The target is human SET domain-containing protein 9 (SETD9).

Target sequence: MPGRLLRGLWQRWRRYKYRFVPWIALNLSHNPRTLRYVPEESKDKVISDEDVLGTLLKVFQALFLNDFNKQSEILSMLPESVKSKYQDLLAVEHQGVKLLENRHQQQSTFKPEEILYKTLGFSVAQATSSLISAGKGVFVTKGLVPKGAVVSMYPGTVYQKYEPIFFQSIGNPFIFRCLDGVLIDGNDKGISKVVYRSCNGRDRLGPLKMSDSTWLTSEIHNPLAVGQYVNNCSNDRAANVCYQEFDVPAVFPIELKQYLPNIAYSYDKQSPLRCVVLVALRDINQGEELFSNYYTIVS

Starting binder: KVRITIEGSGVDLKASLKIRQIADRAIQIAESLGGEIKMEIRKSGETFTAKITVEGLSEEDAERFAEQIRKIAEQLGVKVEVTIE

Here is the predicted structure of the unmutated complex.
Amino acid sequence: MPGRLLRGLWQRWRRYKYRFVPWIALNLSHNPRTLRYVPEESKDKVISDEDVLGTLLKVFQALFLNDFNKQSEILSMLPESVKSKYQDLLAVEHQGVKLLENRHQQQSTFKPEEILYKTLGFSVAQATSSLISAGKGVFVTKGLVPKGAVVSMYPGTVYQKYEPIFFQSIGNPFIFRCLDGVLIDGNDKGISKVVYRSCNGRDRLGPLKMSDSTWLTSEIHNPLAVGQYVNNCSNDRAANVCYQEFDVPAVFPIELKQYLPNIAYSYDKQSPLRCVVLVALRDINQGEELFSNYYTIVS
Amino acid sequence: KVRITIEGSGVDLKASLKIRQIADRAIQIAESLGGEIKMEIRKSGETFTAKITVEGLSEEDAERFAEQIRKIAEQLGVKVEVTIE
Repeated sequence: MPGRLLRGLWQRWRRYKYRFVPWIALNLSHNPRTLRYVPEESKDKVISDEDVLGTLLKVFQALFLNDFNKQSEILSMLPESVKSKYQDLLAVEHQGVKLLENRHQQQSTFKPEEILYKTLGFSVAQATSSLISAGKGVFVTKGLVPKGAVVSMYPGTVYQKYEPIFFQSIGNPFIFRCLDGVLIDGNDKGISKVVYRSCNGRDRLGPLKMSDSTWLTSEIHNPLAVGQYVNNCSNDRAANVCYQEFDVPAVFPIELKQYLPNIAYSYDKQSPLRCVVLVALRDINQGEELFSNYYTIVS
Repeated sequence: KVRITIEGSGVDLKASLKIRQIADRAIQIAESLGGEIKMEIRKSGETFTAKITVEGLSEEDAERFAEQIRKIAEQLGVKVEVTIE
């Protein structure tokens, strides 16, 4: 009698518990590389959260200022505490119609990858992988990446472990699993793309986007947001980057959130937004492809 | 504005694959027509509801889109609700 009741409750619990598991199992049978696994011994962070934050703020601030003439409309809608940080630049931009004919700051807009290079001393981009049949990879295109540098970010929609990831998981090799069970869907196509854009539109404050959606396009505004194309290491290719998890702090500047390549699936603000950065395990030379040391479920 | 609503069981993989095919095709068609597509997936118990909204289509394109989706759903044996607003 007790065994039959417990068996019934257990089967109901398994169905409820496995509403994600059938999708995962189906993905594994059709595409073994659908879920990244982080080994327990990979818990240790290579650099501090403060160093990650400092790097992201430095890069995002440089990207923001490089495109400042487009940012003044956004700033006009924000609290005075934010606008006061840019008060001098806003005054120049207001007078800038006449100054546009002078070859000065109005005509010095750089490409995002040039800003990355000027800011961090290196740049990265996606290109055809050096691995046969691996498709895309990520390369150091300029400069030298020092050990411990933030090299890239893993883009995508962020799911808490209790949130539904159903259709997004089917045939999807770009799902990143954090140590605590948080998932990041880094797929730039299909249902994953549409879900990310829907969340981005939901959270938008007028012209200000609360996340970067350009990683879904051919013209990326955050040049770090290519991490979903970093391939795993192999016998012939030693790892040179690792993944490191980072929670975006509440004090993160609102005007810079437009460069974060992550967005929460739920608009419930109870949990901090999870991001994942890629950190250099050694110095990485110009022309080298990035390879991660995390396992994926692939053959 | 075209609205597609699909319900399904989270434990029925075969039915869910068919619903995935409808969602994938809807995205492809909407993008080819220049429509703006939004998607939300909600869960209630063991069921889920997928809501797909496409905006920015002409009335003619919206009717064609809706008919194509209904046809695909019928071929797959999936019940869908398609409305044009």

All structures and binding changes described here are computational predictions, and none has been measured.

The first design carries K38->S, on the binder's second strand, and is predicted to be tolerated. Lysine and serine both only graze target V194 and S198, so there seems to be little direct contact to lose. The starting sequence remains the baseline.

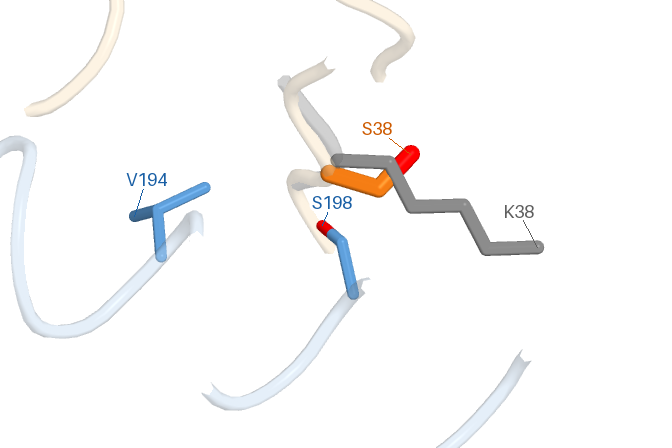
K38->S beside target V194 and S198, with the old side chain in gray, the new one in orange and target residues in blue. Only one of the repeated predictions is pictured each time, with dashes for its possible hydrogen bonds; some don't hold up in repeat predictions, and the text doesn't count them.

S16->M, in the first helix, is predicted to be advantageous. Serine lies against target W23, whereas methionine reaches target F166 and F167. A long, flexible, nonpolar side chain can mold itself to aromatic rings, which probably accounts for the gain. This design becomes the baseline.

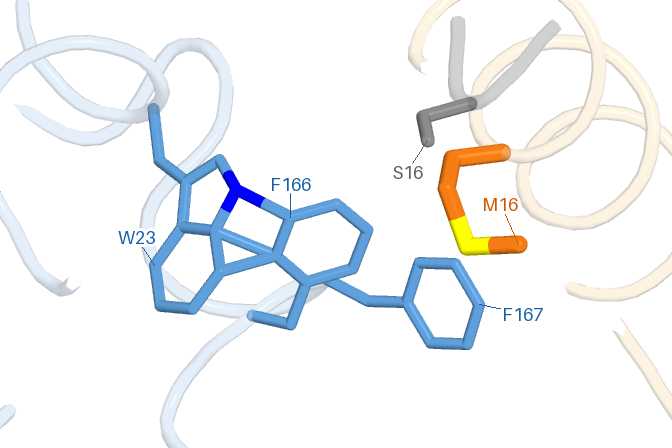
S16->M with target W23, F166 and F167.

On the second strand, K38->H is predicted to be neutral. Histidine skims target V194 and S198 as lightly as lysine does. A salt bridge appears elsewhere, between binder E31 and target R197, but brings no overall benefit, and the baseline keeps its lysine.

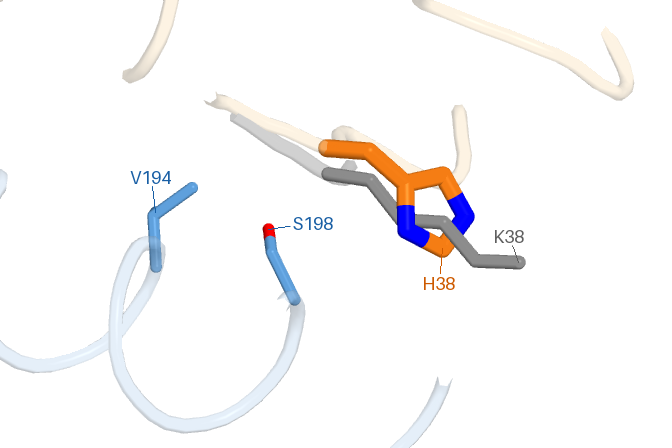
K38->H with target V194 and S198.

K38->S, now in the presence of binder M16, is predicted to be damaging. Position 38 still makes only glancing contact with target V194 and S198, so its own contacts do not explain the result. Farther away, binder L17 loses target I170 and binder M39 loses target I191. The substitution is dropped, and it illustrates how the same change can fare differently on different baselines.

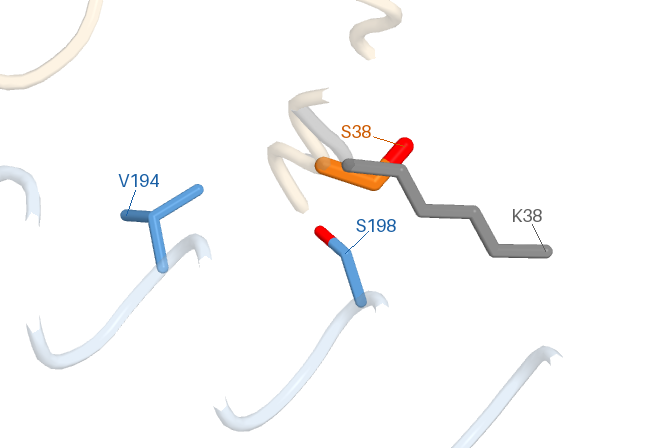
K38->S next to target V194 and S198.

One position along the strand, M39->V is predicted to be severely damaging. Valine preserves methionine's packing against target I191 and V194 and its backbone hydrogen bond to target S198, and even adds target V195. Binder R20 stops packing against target I170. The shorter side chain may fill this hydrophobic patch less well, though the contacts alone do not account for so large a loss. M39 stays.

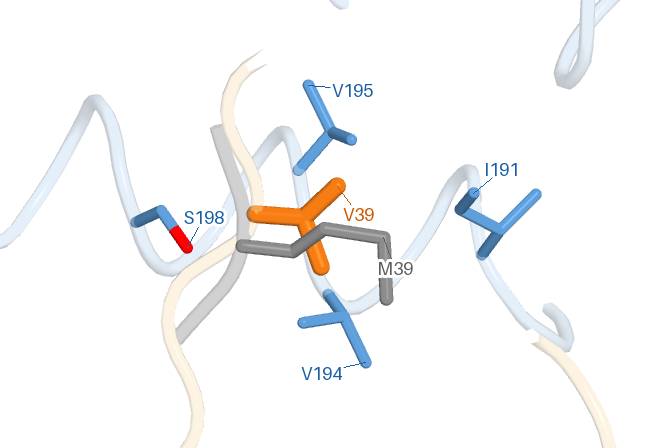
M39->V among target I191, V194, V195 and S198.

The next design, K38->Y, is predicted to be advantageous. Where lysine only brushes the surface, tyrosine rests against target S198. Its broad, rigid ring plausibly offers a better packing surface than a mobile, charged chain. Y38 joins M16 in the baseline.

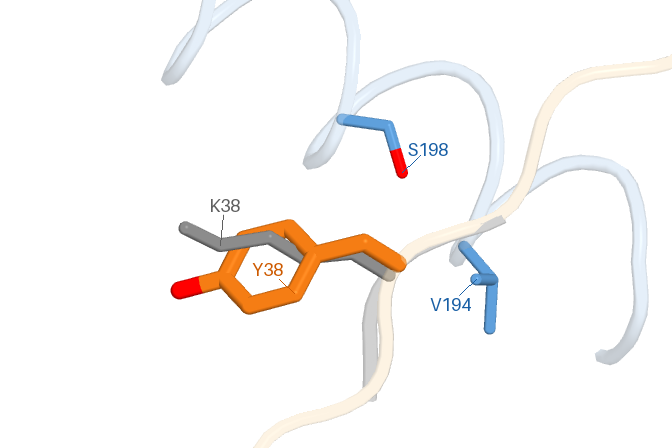
K38->Y with target V194 and S198.

Y38->R/K43->W changes the second strand in two places and is predicted to be damaging. Arginine still meets target S198, and tryptophan takes over lysine's contacts with target Y18 and P164. In the binder's helix, however, M16 loses target F167 and R20 loses its hydrogen bond to the backbone of target I170. The strand changes may disturb how the helix sits, but neither can be blamed individually. Both are discarded.

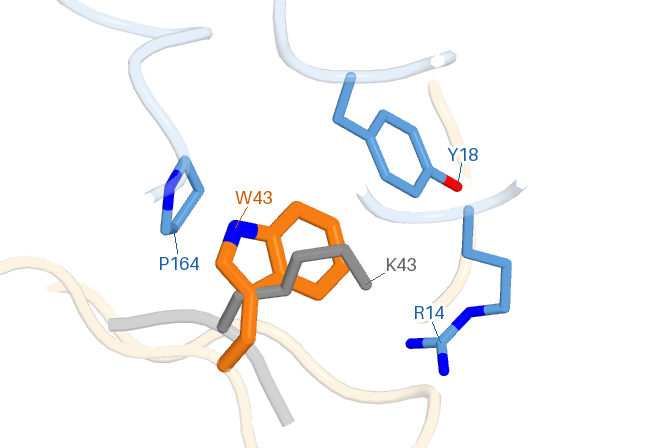
K43->W with target R14, Y18 and P164.

I37->V/K43->Y/A50->V, spanning the second and third strands, is predicted to be advantageous. Binder V37 keeps isoleucine's contact with target V194 and gains a backbone hydrogen bond to target R197. Binder Y43 lies against target Y18 and P164, as lysine does. At position 50, alanine scarcely reaches target F167, while the larger valine packs against the ring. Better hydrophobic filling and the backbone bond are both plausible contributors, though their effects cannot be separated. All three substitutions enter the baseline.

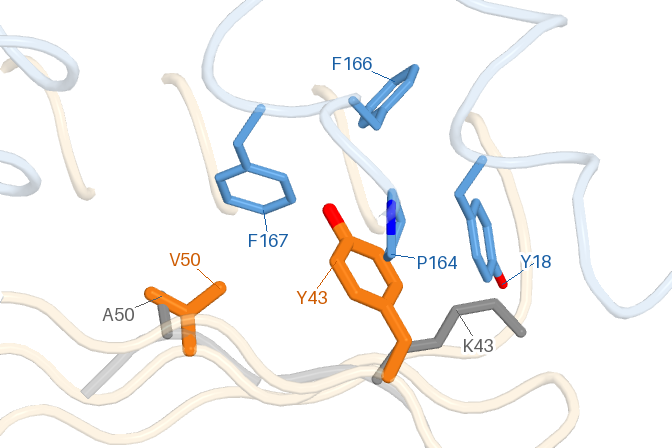
K43->Y and A50->V with target Y18, P164, F166 and F167.

Pairing a helix change with a strand change, R20->W/M39->S is predicted to be damaging. Binder R20 donates hydrogen bonds to the backbone of target F167 and I170; tryptophan touches both residues without forming those bonds. Binder S39 retains the backbone bond to target S198 but trades methionine's contacts with target F167 and I191 for V194. Either the missing hydrogen bonds or a small polar residue on a nonpolar patch could be responsible. The baseline is unchanged.

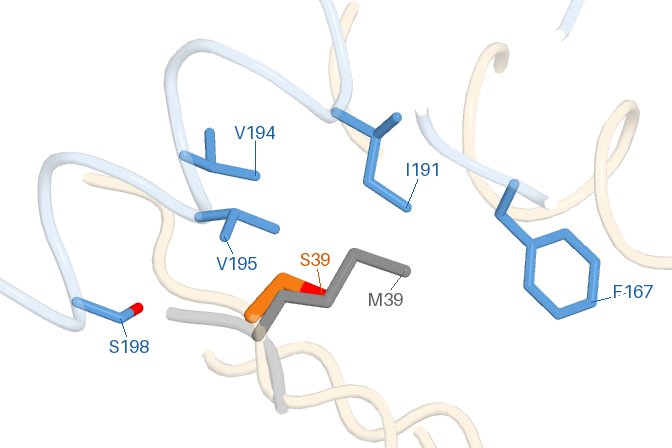
M39->S with target F167, I191, V194, V195 and S198.

The design A23->W/I41->N/V50->L is predicted to be damaging. Tryptophan at binder position 23 makes fuller contact with target I191 than alanine does, and leucine at 50 stays on target F167. The clearest loss is at 41, where asparagine gives up both the packing against target F167 and the backbone hydrogen bond to target Y265. That is a likely cause, although the added bulk at the other sites may also matter. None of these is kept.

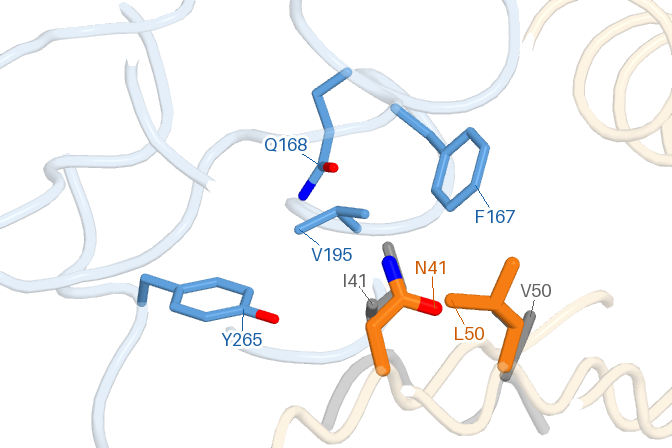
I41->N and V50->L with target F167, Q168, V195 and Y265.

A23->I/M39->I/E46->K alters the helix, the second strand and a loop, and is predicted to be advantageous. Binder I23 spans target F167 and I191, where alanine hardly makes contact. Binder I39 leaves target F167 but covers I191, V194 and V195, keeping the backbone bond to S198. Valine has these same partners and fares badly, so isoleucine's extra carbon may matter, or the accompanying changes may compensate. Binder K46 forfeits glutamate's salt bridge with target R14 and backbone bond to target Y18, suggesting that these are dispensable here. The whole set is carried forward.

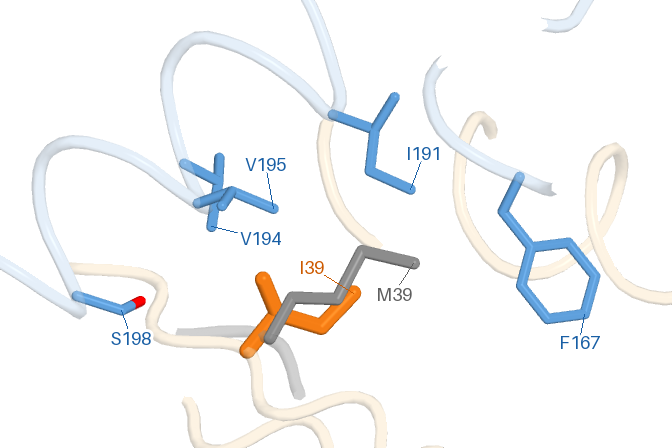
M39->I with target F167, I191, V194, V195 and S198.

With L13->W/I39->W/I41->S, the effect is predicted to be severely damaging. The binder shifts on the target, and its residue 13 leaves target F166 for M1, L5, L9 and L28. Binder W39 keeps isoleucine's partners, while S41 hydrogen-bonds to target Y265 but no longer packs against F167. The salt bridge and backbone bond to target R197 also disappear. Adding large rings while removing a nonpolar side chain may unseat the binder, and the baseline stands.

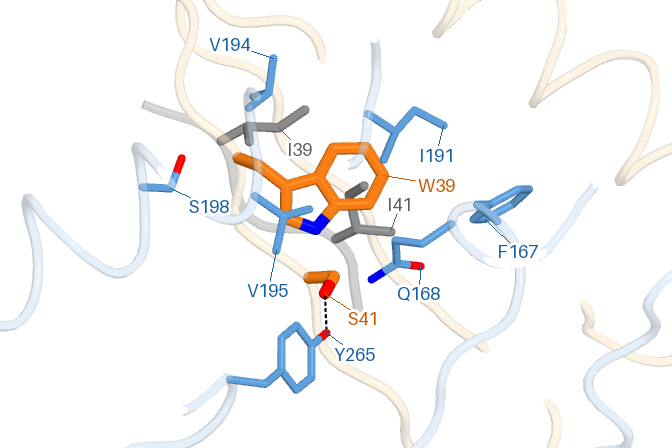
I39->W and I41->S with target F167, Q168, I191, V194, V195, S198 and Y265.

I19->M/R20->H/K46->W is predicted to be tolerated. Methionine, like isoleucine, sits against target F167. Histidine touches target F167 and I170 but lacks arginine's hydrogen bonds to their backbone. In the loop, where lysine only grazes target R14, tryptophan contacts target K17 and makes a backbone bond to target Y18. Gains and losses may cancel, and the design is not adopted.

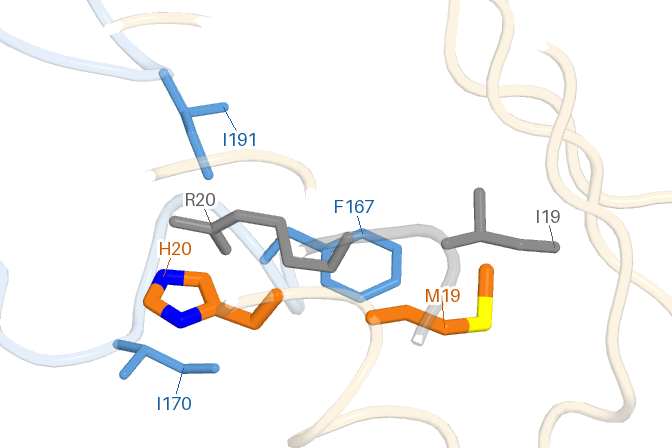
R20->H and I19->M with target F167, I170 and I191.

M16->F/Y38->V/I41->L is predicted to be about neutral. Phenylalanine retains methionine's contacts with target F166 and F167 and adds P22. Leucine preserves the packing against target F167 and the backbone bond to Y265, and adds Q168. Valine has a lighter hold on target S198 than tyrosine. Positions 16 and 41 appear to accept other sizable nonpolar residues, at least in this combination, but the baseline is retained.

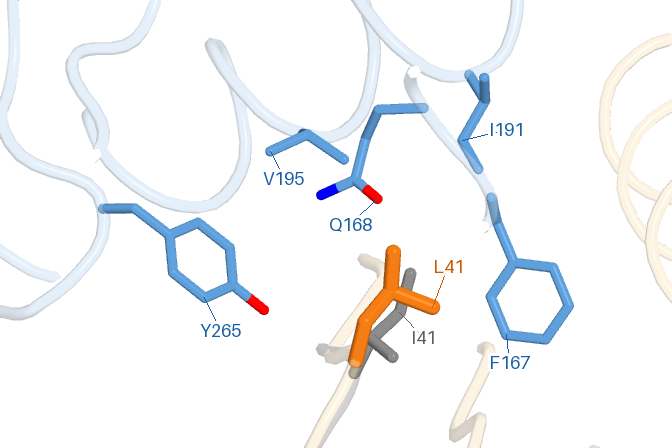
I41->L with target F167, Q168, I191, V195 and Y265.

The best design overall carries S16->M/A23->I/I37->V/K38->Y/M39->I/K43->Y/E46->K/A50->V. It is predicted to be a large improvement over the start, and its interface is modelled with confidence.

Final binder: KVRITIEGSGVDLKAMLKIRQIIDRAIQIAESLGGEVYIEIRYSGKTFTVKITVEGLSEEDAERFAEQIRKIAEQLGVKVEVTIE

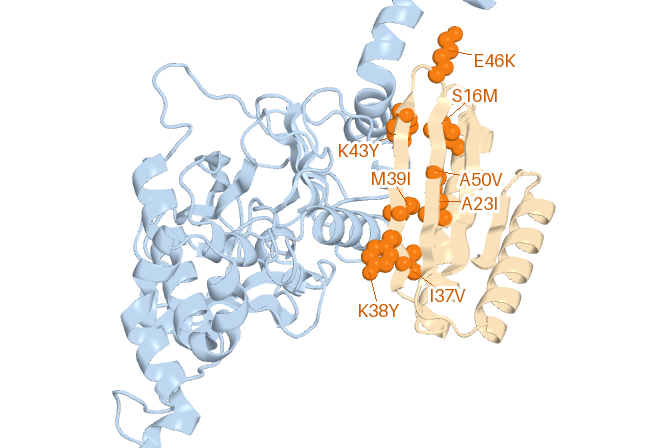
The final complex, with the target in pale blue, the binder in pale orange and side chains that differ from the start as orange spheres.

The predictions favor a binder that surrounds target F167 and covers nearby F166, I170, I191, V194 and V195 with nonpolar side chains. Binder positions 13, 16, 17, 19, 23 and 27 supply these from the helix, and 37, 39, 41, 48 and 50 from the strands. Methionine at 16 and tyrosine at 38, beside target S198, have the most direct support, because each helps as a single substitution. Isoleucine at 23 and 39, valine at 37 and 50, and tyrosine at 43 are favored only as members of groups.

The favored polar contacts are backbone hydrogen bonds from binder 37, 39 and 41 to target R197, S198 and Y265, an arginine at 20 that reaches the backbone of target F167 and I170, and a glutamate at 31 paired with target R197. Loop position 46 appears permissive. The predictions argue most clearly against valine in place of methionine at 39. With less certainty, since the evidence comes from combined substitutions, they also disfavor small polar residues at 39 or 41 and tryptophan at 13, 20, 23, 39 or 43.